# An antibody Fv against the pyocin activator protein PrtN

The surface that this antibody Fv covered on PrtN, a pyocin activator protein from Pseudomonadota, was formed by helices and their neighbouring loops. It mixed hydrophobic side chains and exposed backbone with acidic residues and arginines.

Target sequence: MSTPPDPTLAAALERELFARFGPLLGGDDLWGALGYPSMEAFRQALARNQLPVPVFPLPHRRGKFALVKDVAQWLAACRATATRPTPYSCLP

Starting binder: VH: EVQLVQSGAEVKKPGESLKISCKGSGYDFTSSQIGWVRQMPGKGLEWMGMINPRNSFTRYSPSFQGQVTISADKSITTAYLQWSSLKASDTAMYYCAREGFFGPKGRFDPWGQGTLVTVSS VL: DIVMTQTPLSSPVTLGQPASISCRSSQSLVNSLGYTFLSWLQQRPGQPPRLLIYKVSNRASGVPDRFSGSGAGTDFTLKISRVEAEDVGVYYCMQQTLYPSTFGGGTKVEIK

Computed backbone of the complex, before any changes:
Amino acid sequence: MSTPPDPTLAAALERELFARFGPLLGGDDLWGALGYPSMEAFRQALARNQLPVPVFPLPHRRGKFALVKDVAQWLAACRATATRPTPYSCLP
Amino acid sequence: EVQLVQSGAEVKKPGESLKISCKGSGYDFTSSQIGWVRQMPGKGLEWMGMINPRNSFTRYSPSFQGQVTISADKSITTAYLQWSSLKASDTAMYYCAREGFFGPKGRFDPWGQGTLVTVSS
Amino acid sequence: DIVMTQTPLSSPVTLGQPASISCRSSQSLVNSLGYTFLSWLQQRPGQPPRLLIYKVSNRASGVPDRFSGSGAGTDFTLKISRVEAEDVGVYYCMQQTLYPSTFGGGTKVEIK
């Protein structure tokens, strides 16, 4: 059960993340931004289809990515619904 | 052991090109960004820019935009800093560092040993 | 760009005595999630910088507990509880909260 993300917070987060990462988030900053303690924890969640945002490969690119927009929206929703941020507390 | 090993010192003349390297080992090179930092003789640290080796996304400090090129070759786990035409004011020590934000390694750690670039006529 | 102002520029300290270094940013370093990406680096003479403190107050691996960081918003402090000979060098604060990343001007710690 989740609260709709605050549009102002989601927009601010998207802007901040985009300035640093561009439109895509990958690698350690992806699983770190989603609150996972390790790459291995992230991979287990991916394998179990438990990730809170869409994560996808790109043609001719190694590894997996998420849209900064989707991560920002998810983070804003997490903050709006709870005072305890966790990797899994905000459903997709 | 996570390490960043930089190419050796360079002595150049104004107008020459130069490409210096930063080779990462002991970790998944594409898992983190690589930043470049300049230290002019007797001065402090200046962030020049970064590259994400996973997708080649780069960002430059406005002060260095158009002055240098940052690139990476992930197949040999190496990042590069490059000038097309060196100036005497490019004389400095140049460091690479692994950077990130949200991961447990999300900090400037480790740093390379530095590459001294001397540009004089 | 965020200006990071360090004081003092030079801190001569008697061995075994405390040192305190201040870093002030021109804007709040708290991002929209409440994170503050403020770090402290040590550069010993002739060496590359070394991470001491990240996210205001977390010591990096292998950093002695005589080093501590504190602060919030725009005002941050690095303290060395008892200065040792190996602590001689230049200390920098650095922010990664806002693009571009920026460093303070440095504080030289030396033994008097």
């Amino acid at each position: 059960m989740s609260t709709p993300p605050d549009p102002t917070l989601a927009a601010a987060l998207e802007r901040e993340l985009f300035a640093r990462f561009g439109p895509l988030l990958g690698g350690d900053d992806l699983w770190g931004a989603l609150g996972y303690p390790s790459m291995e924890a992230f991979r287990q969640a991916l394998a179990r289809n438990q990730l809170p945002v869409p994560v996808f490969p790109l043609p001719h690119r190694r590894g997996k990515f998420a849209l900064v927009k989707d991560v920002a929206q998810w983070l804003a929703a997490c903050r709006a619904t709870a005072t305890r941020p966790t990797p899994y507390s905000c459903l997709p | 052991e996570v390490q960043l090993v930089q190419s050796g010192a360079e002595v150049k003349k104004p107008g020459e090109s130069l490409k210096i390297s930063c080779k990462g080992s002991g970790y998944d090179f594409t898992s983190s960004q690589i930043g470049w930092v300049r230290q002019m003789p007797g001065k402090g640290l200046e962030w020049m820019g970064m590259i994400n080796p996973r997708n080649s996304f780069t960002r430059y400090s406005p002060s260095f935009q158009g002055q240098v090129t940052i690139s990476a070759d992930k197949s040999i786990t190496t990042a590069y800093l490059q000038w097309s035409s060196l100036k005497a004011s490019d004389t400095a020590m140049y460091y690479c560092a692994r950077e990130g934000f949200f991961g447990p390694k999300g900090r400037f750690d480790p740093w390379g040993q530095g590459t001294l670039v001397t540009v004089s006529s | 760009d965020i200006v990071m102002t360090q004081t003092p520029l030079s801190s001569p300290v008697t061995l075994g005595q405390p040192a305190s270094i201040s870093c002030r940013s021109s804007q709040s370093l708290v991002n929209s999630l409440g994170y503050t990406f403020l770090s402290w680096l040590q550069q010993r003479p002739g060496q590359p910088p070394r991470l001491l403190i990240y996210k205001v107050s977390n010591r990096a691996s292998g950093v002695p507990d005589r080093f501590s960081g504190s602060g919030a918003g725009t005002d941050f402090t690095l303290k060395i509880s008892r200065v040792e000979a190996e602590d001689v060098g230049v200390y920098y604060c650095m922010q990664q909260t806002l693009y571009p990343s920026t460093f303070g001007g440095g504080t030289k710690v030396e033994i008097k």

Every structure and binding outcome described here was predicted by computer, and none was measured in an experiment.

Binder residues carry the prefix H: for the heavy chain or L: for the light chain, and target residues have no prefix. Numbering runs sequentially along each chain and follows no antibody scheme.

In the starting model, CDR-H3 lay against Phe21 and the helix containing Asp29, while CDR-H2 reached from Ala19 across to Phe65. CDR-L1 covered Leu13 and Glu16, and CDR-L3 met Arg20. Each round made one or two substitutions in the best design so far, called the baseline, and was judged against it.

## CDR-H2 and the light-chain loops

In round 1, the H:Asn52 to Gln variant outperformed the starting design in predicted binding. The asparagine had made no lasting contact with the target, whereas the glutamine hydrogen-bonded to the backbone of Phe21. One extra methylene probably brought the same amide group within reach. This variant became the baseline.

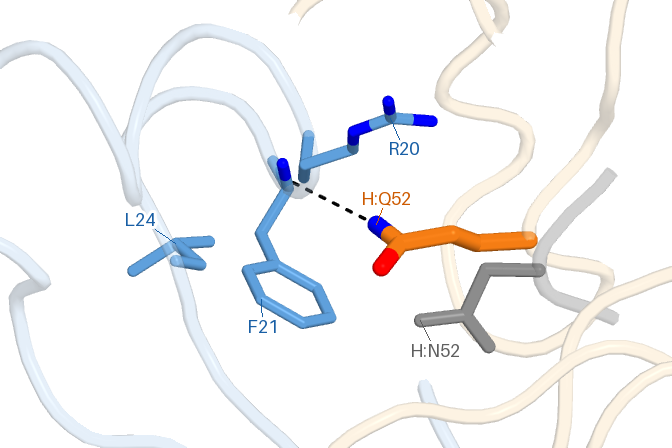
H:Asn52 to Gln near Arg20, Phe21 and Leu24, with the old side chain in gray, the new one in orange and target residues in blue. Throughout, dashed lines are the polar contacts of just the one model drawn; the description keeps to bonds found in a majority of the models.

When round 2 introduced H:Pro104 to Leu and L:Ser32 to Tyr, the computed verdict was severe impairment. The proline had rested on Trp31, and the serine had touched Leu13 while hydrogen-bonding to Glu16 and Arg79. The variant could not be placed reliably on the target. A more flexible CDR-H3 or crowding by the tyrosine could have been responsible, and neither substitution was kept.

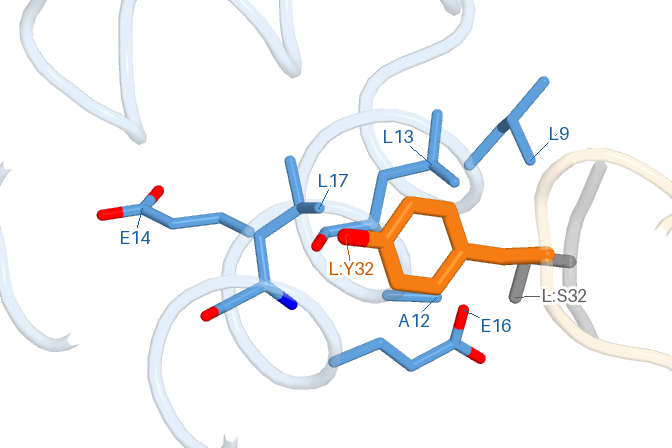
L:Ser32 to Tyr, overlaid on the earlier design's pose, near Ala12, Leu13 and Glu16.

In round 3, L:Tyr99 to Val produced tighter predicted binding than the baseline. The tyrosine had only grazed Ala19 and Arg20, but the smaller valine settled against both. A compact, branched side chain apparently fitted this end of the helix better than a long ring. The valine was carried forward.

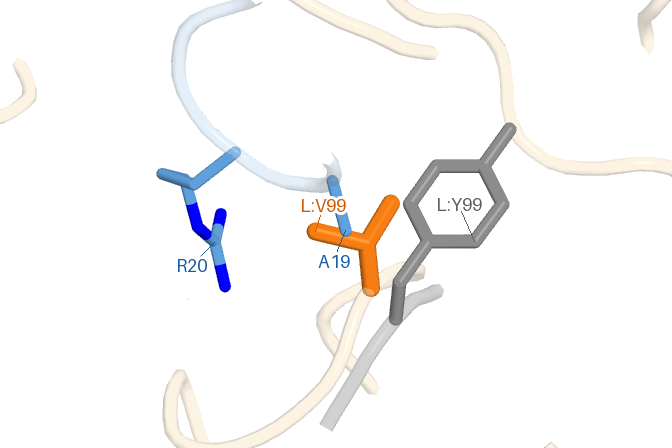
L:Tyr99 to Val beside Ala19 and Arg20.

## The surface around Phe21 and Phe65

The H:Asn55 to Leu variant of round 4 was predicted to bind about as tightly as the baseline. Leucine kept the contact with Phe65 and added Leu24, but H:Gln52 lost its hold on Phe21 and H:Arg54 no longer lay against Gly26. The local gain may have been cancelled by these nearby losses, and the asparagine stayed.

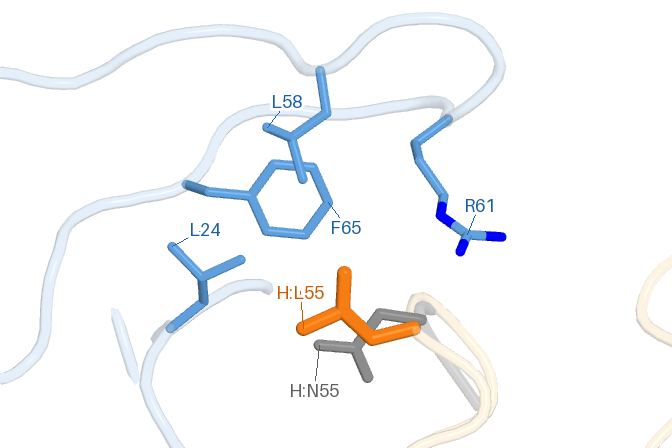
H:Asn55 to Leu among Leu24, Leu58, Arg61 and Phe65.

In round 5, the variant combining H:Phe57 to Lys with H:Pro104 to Ala fell far short of the baseline in modelled binding. The original residues had covered Phe21 and Gly22 on one side and Trp31 on the other, and no trustworthy complex emerged without them. Lost nonpolar packing was a plausible cause, though it could not be assigned to either position. The pair was dropped.

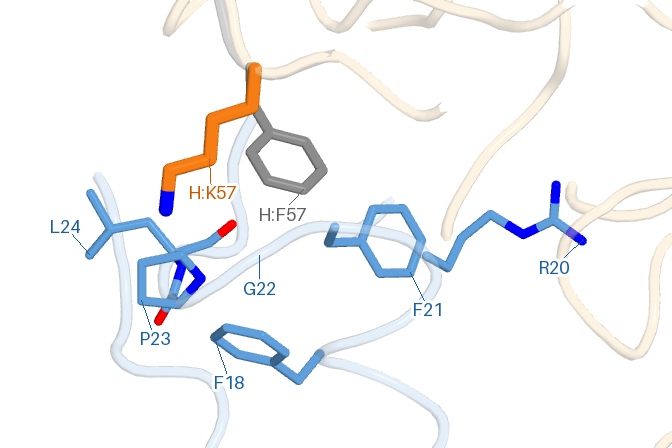
H:Phe57 to Lys, overlaid on the earlier design's pose, near Phe21, Gly22 and Pro23.

With H:Phe57 to Ile and H:Arg59 to Phe in round 6, the prediction was a large impairment. Isoleucine only brushed Phe21 and Pro23. The new phenylalanine lay along Ala19, Arg20 and Phe21, but could not replace the arginine's hydrogen bonds to the backbone of Phe18 and Ala19. L:Ser101 also lost its bond to Arg20. New contacts from H:Met50 and H:Gly103 evidently did not compensate, and the baseline stood.

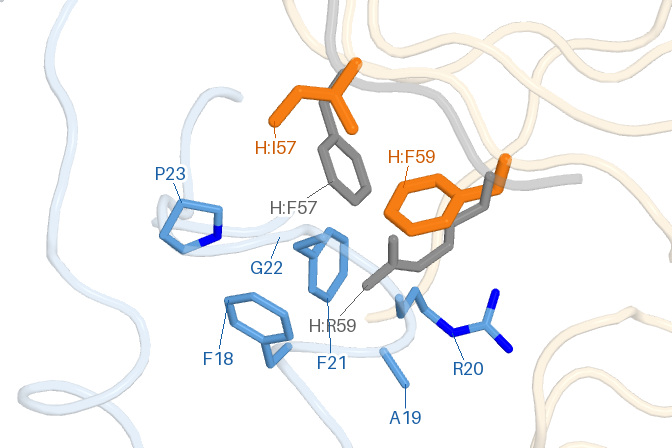
H:Phe57 to Ile and H:Arg59 to Phe along the target stretch from Phe18 to Pro23.

In round 7, H:Arg54 to Val together with L:Ser32 to Arg produced much looser predicted binding. Valine touched Arg61 and Phe65 but gave up the hydrogen bond to the Arg62 backbone. The new arginine formed a salt bridge with Glu16, replacing the serine's hydrogen bonds there, and did not keep the Leu13 contact. Elsewhere, H:Ser31 lost its backbone bond to Asp28 and H:Gln52 left Phe21, suggesting a wider shift that the new contacts could not repay. Both substitutions were discarded.

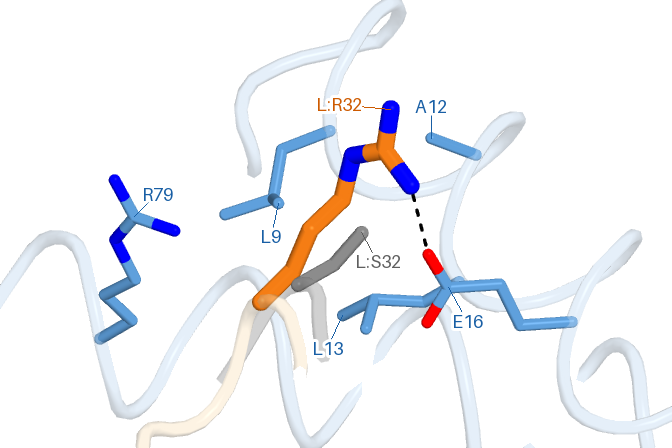
L:Ser32 to Arg near Ala12, Leu13, Glu16 and Arg79.

## Arg20 and the acidic pair Asp28 and Asp29

In round 8, predicted binding of the L:Leu98 to Gln variant paralleled the baseline. Leucine had made little contact with Arg20 in the baseline model, and glutamine hydrogen-bonded to it through its main chain. Such a bond needs no particular side chain, which may explain the tie. The leucine was retained.

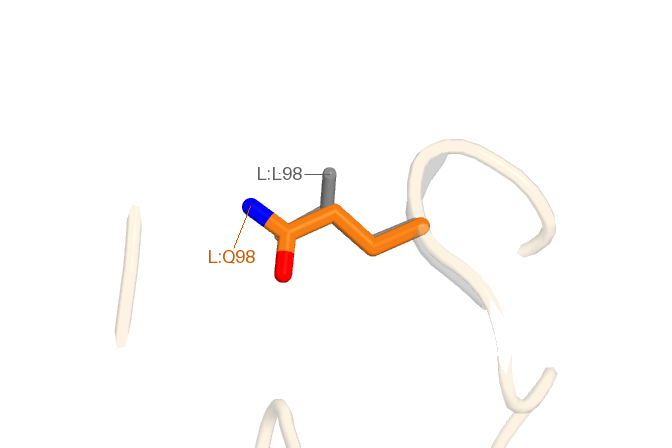
L:Leu98 to Gln, with no target residue near enough to be drawn.

When H:Phe102 to Gln was introduced in round 9, computed binding was greatly impaired. The ring had nestled among Leu17, Phe21, Asp29, Gly32 and Ala33, with the residue's backbone hydrogen-bonded to Asp29. Glutamine gave up all of this and touched only Asp28. A flexible polar amide seemed a poor filling for that largely nonpolar hollow, and the phenylalanine stayed.

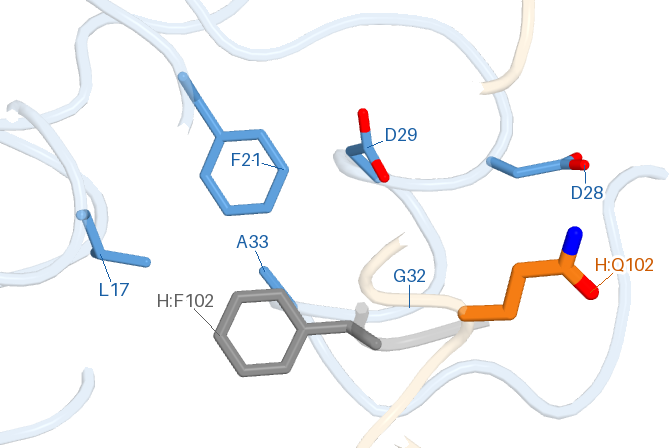
H:Phe102 to Gln with Leu17, Phe21, Asp28, Asp29, Gly32 and Ala33.

In round 10, H:Ser31 to Arg with L:Ser101 to Gly produced predicted binding equivalent to the baseline. The arginine kept the backbone bond to Asp28, added a salt bridge to it and reached Met39, but also approached the like-charged Arg43. Glycine removed the hydroxyl that had bonded to Arg20. Gains and costs may have balanced, and the pair was not adopted.

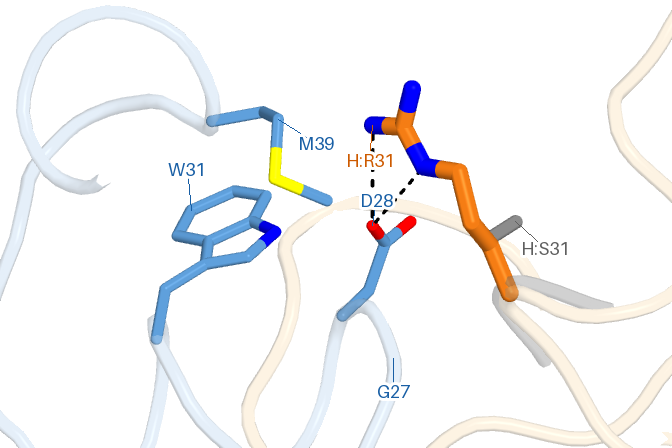
H:Ser31 to Arg near Gly27, Asp28, Trp31 and Met39.

## The helix end from Glu16 to Gly22

The round 11 variant, carrying H:Phe57 to Tyr and L:Asn31 to Glu, was predicted to bind less tightly than the baseline. Tyrosine preserved the packing on Phe21 and Gly22 and added a hydrogen bond to the Phe18 backbone. The glutamate, however, put a negative charge close to Glu16, which the neutral asparagine had merely skirted. Repulsion was the likelier culprit, although neither substitution was tested alone. Both were set aside.

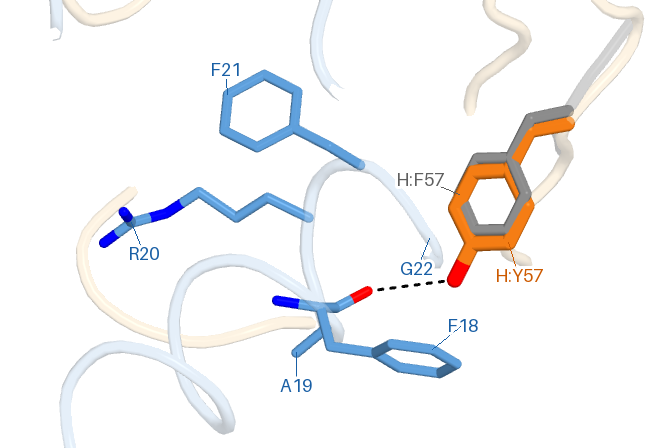
H:Phe57 to Tyr near Phe18, Phe21 and Gly22.

In round 12, the H:Phe57 to Gln variant underperformed the baseline in modelled binding. Where the ring had sat firmly on Phe21 and Gly22, glutamine made only glancing contact. H:Met50 gained a contact with Arg20, while L:Ser101 lost its bond to that residue. This single substitution suggested that a flat ring suited the surface left open by the target's glycine. The baseline was unchanged.

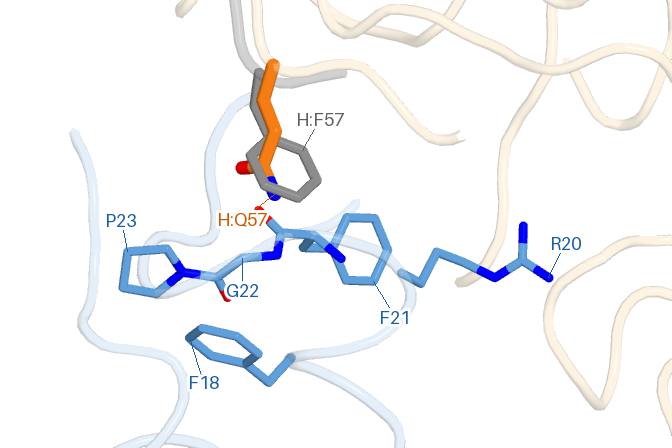
H:Phe57 to Gln beside Phe21, Gly22 and Pro23.

For L:Val99 to Glu in round 13, the predicted verdict was impairment. Glutamate formed a salt bridge with Arg20, but the valine's packing on Ala19 and Arg20 disappeared, as did the bond from L:Ser101 to Arg20. Charged groups must shed water to pair, so the bridge was probably worth less than what it displaced. Valine remained.

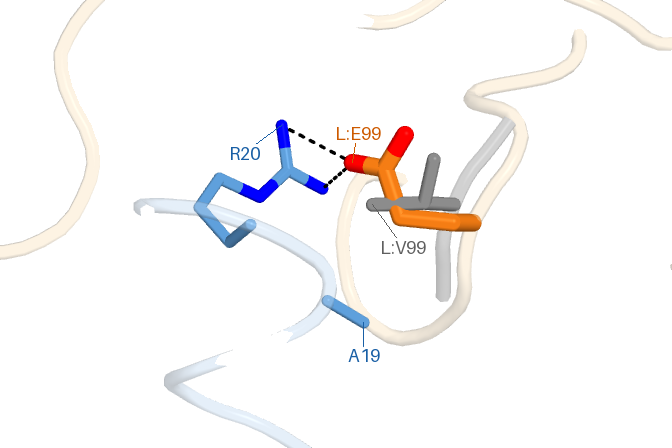
L:Val99 to Glu next to Ala19 and Arg20.

## Across the heavy-chain loops

In round 14, H:Phe102 to Arg produced far looser computed binding. No dependable bound arrangement was found, so there were no new contacts to compare with the ring's seat between Leu17, Phe21 and Ala33. As with glutamine, a polar side chain appeared unsuited to this hollow, even with the oppositely charged Asp29 nearby. The substitution was rejected.

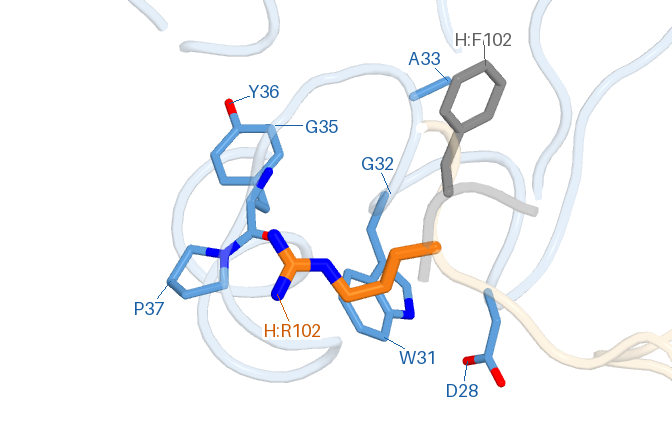
H:Phe102 to Arg with Asp28, Trp31, Gly32, Ala33 and Pro37.

The H:Thr30 to Ser variant of round 15 was expected to bind about as tightly as the baseline. Threonine had lightly touched Gly27, and serine did much the same at Arg62. The missing methyl group seemed to matter little at this rim position, and the threonine was left in place.

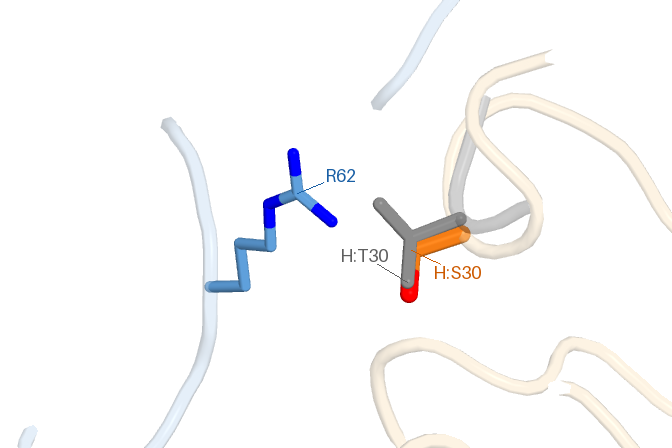
H:Thr30 to Ser near Arg62.

In round 16, the variant with H:Arg54 to Gly and H:Asp109 to Ala outperformed the baseline in predicted binding. Glycine surrendered the arginine's packing on Gly26 and Phe65 and its bond to the Arg62 backbone, while H:Ala109, like the aspartate before it, made no consistent target contact. The gains lay elsewhere: H:Ser31 added a hydrogen bond to Asp28, H:Gln33 bonded to the Arg20 backbone, and H:Phe57 extended onto Pro23. Removing a bulky cation near Arg61 and Arg62 may have let the loops settle, or the alanine may have acted indirectly through CDR-H3. Their effects could not be separated, and both were kept.

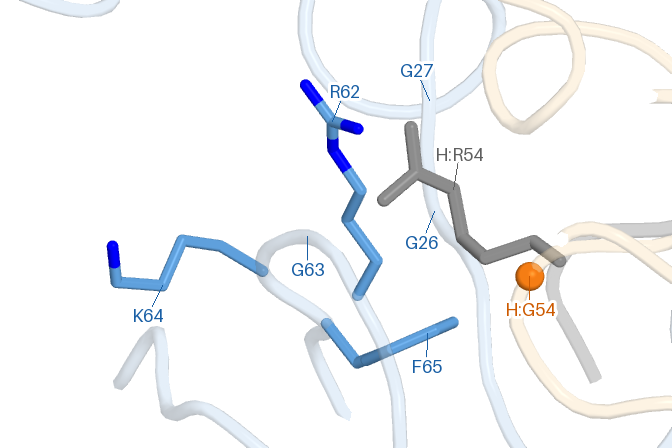
H:Arg54 to Gly near Gly26, Arg62 and Phe65.

## The interface as a whole

The best design carried H:Asn52 to Gln, H:Arg54 to Gly, H:Asp109 to Ala and L:Tyr99 to Val. Its predicted binding was far better than that of the starting design, and its interface was modelled with confidence.

Final binder: VH: EVQLVQSGAEVKKPGESLKISCKGSGYDFTSSQIGWVRQMPGKGLEWMGMIQPGNSFTRYSPSFQGQVTISADKSITTAYLQWSSLKASDTAMYYCAREGFFGPKGRFAPWGQGTLVTVSS VL: DIVMTQTPLSSPVTLGQPASISCRSSQSLVNSLGYTFLSWLQQRPGQPPRLLIYKVSNRASGVPDRFSGSGAGTDFTLKISRVEAEDVGVYYCMQQTLVPSTFGGGTKVEIK

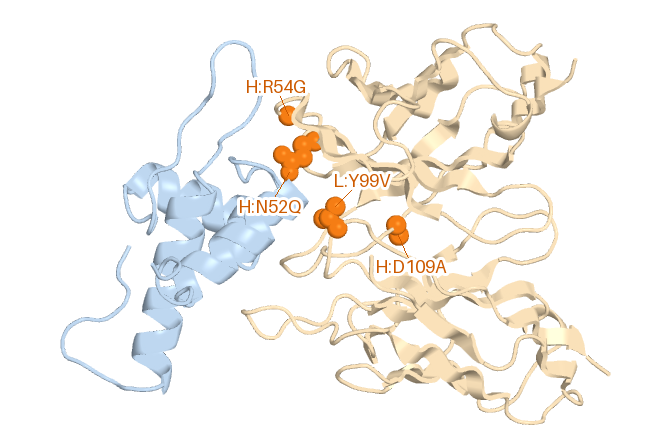
The whole final complex, with the target in pale blue, the binder in pale orange and the side chains that differ from the start as orange spheres.

Above all, the predictions favored aromatic rings around the target's Phe21: H:Phe102 in the hollow lined by Leu17, Gly32 and Ala33, and H:Phe57 over Gly22 and Pro23. Beside them, they favored polar side chains long enough to reach the backbone at the helix end, as shown for H:Gln52 and suggested for H:Arg59. Against Ala19 and Arg20, the compact, nonpolar L:Val99 did better than a large ring or an acid. The best design also kept a small L:Ser32 at Glu16 and H:Pro104 on Trp31, and had shed the side chain at H:Gly54, although each of these positions was changed only as part of a pair.

The predictions argued against replacing either ring with a flexible polar or charged side chain and, less certainly, against placing bulk or negative charge beside Glu16. No variant that gained a salt bridge improved on its baseline. In these models, PrtN favored close nonpolar fit and hydrogen bonds to its backbone, and new contacts helped most when the neighbouring ones around Arg20 and Phe21 survived.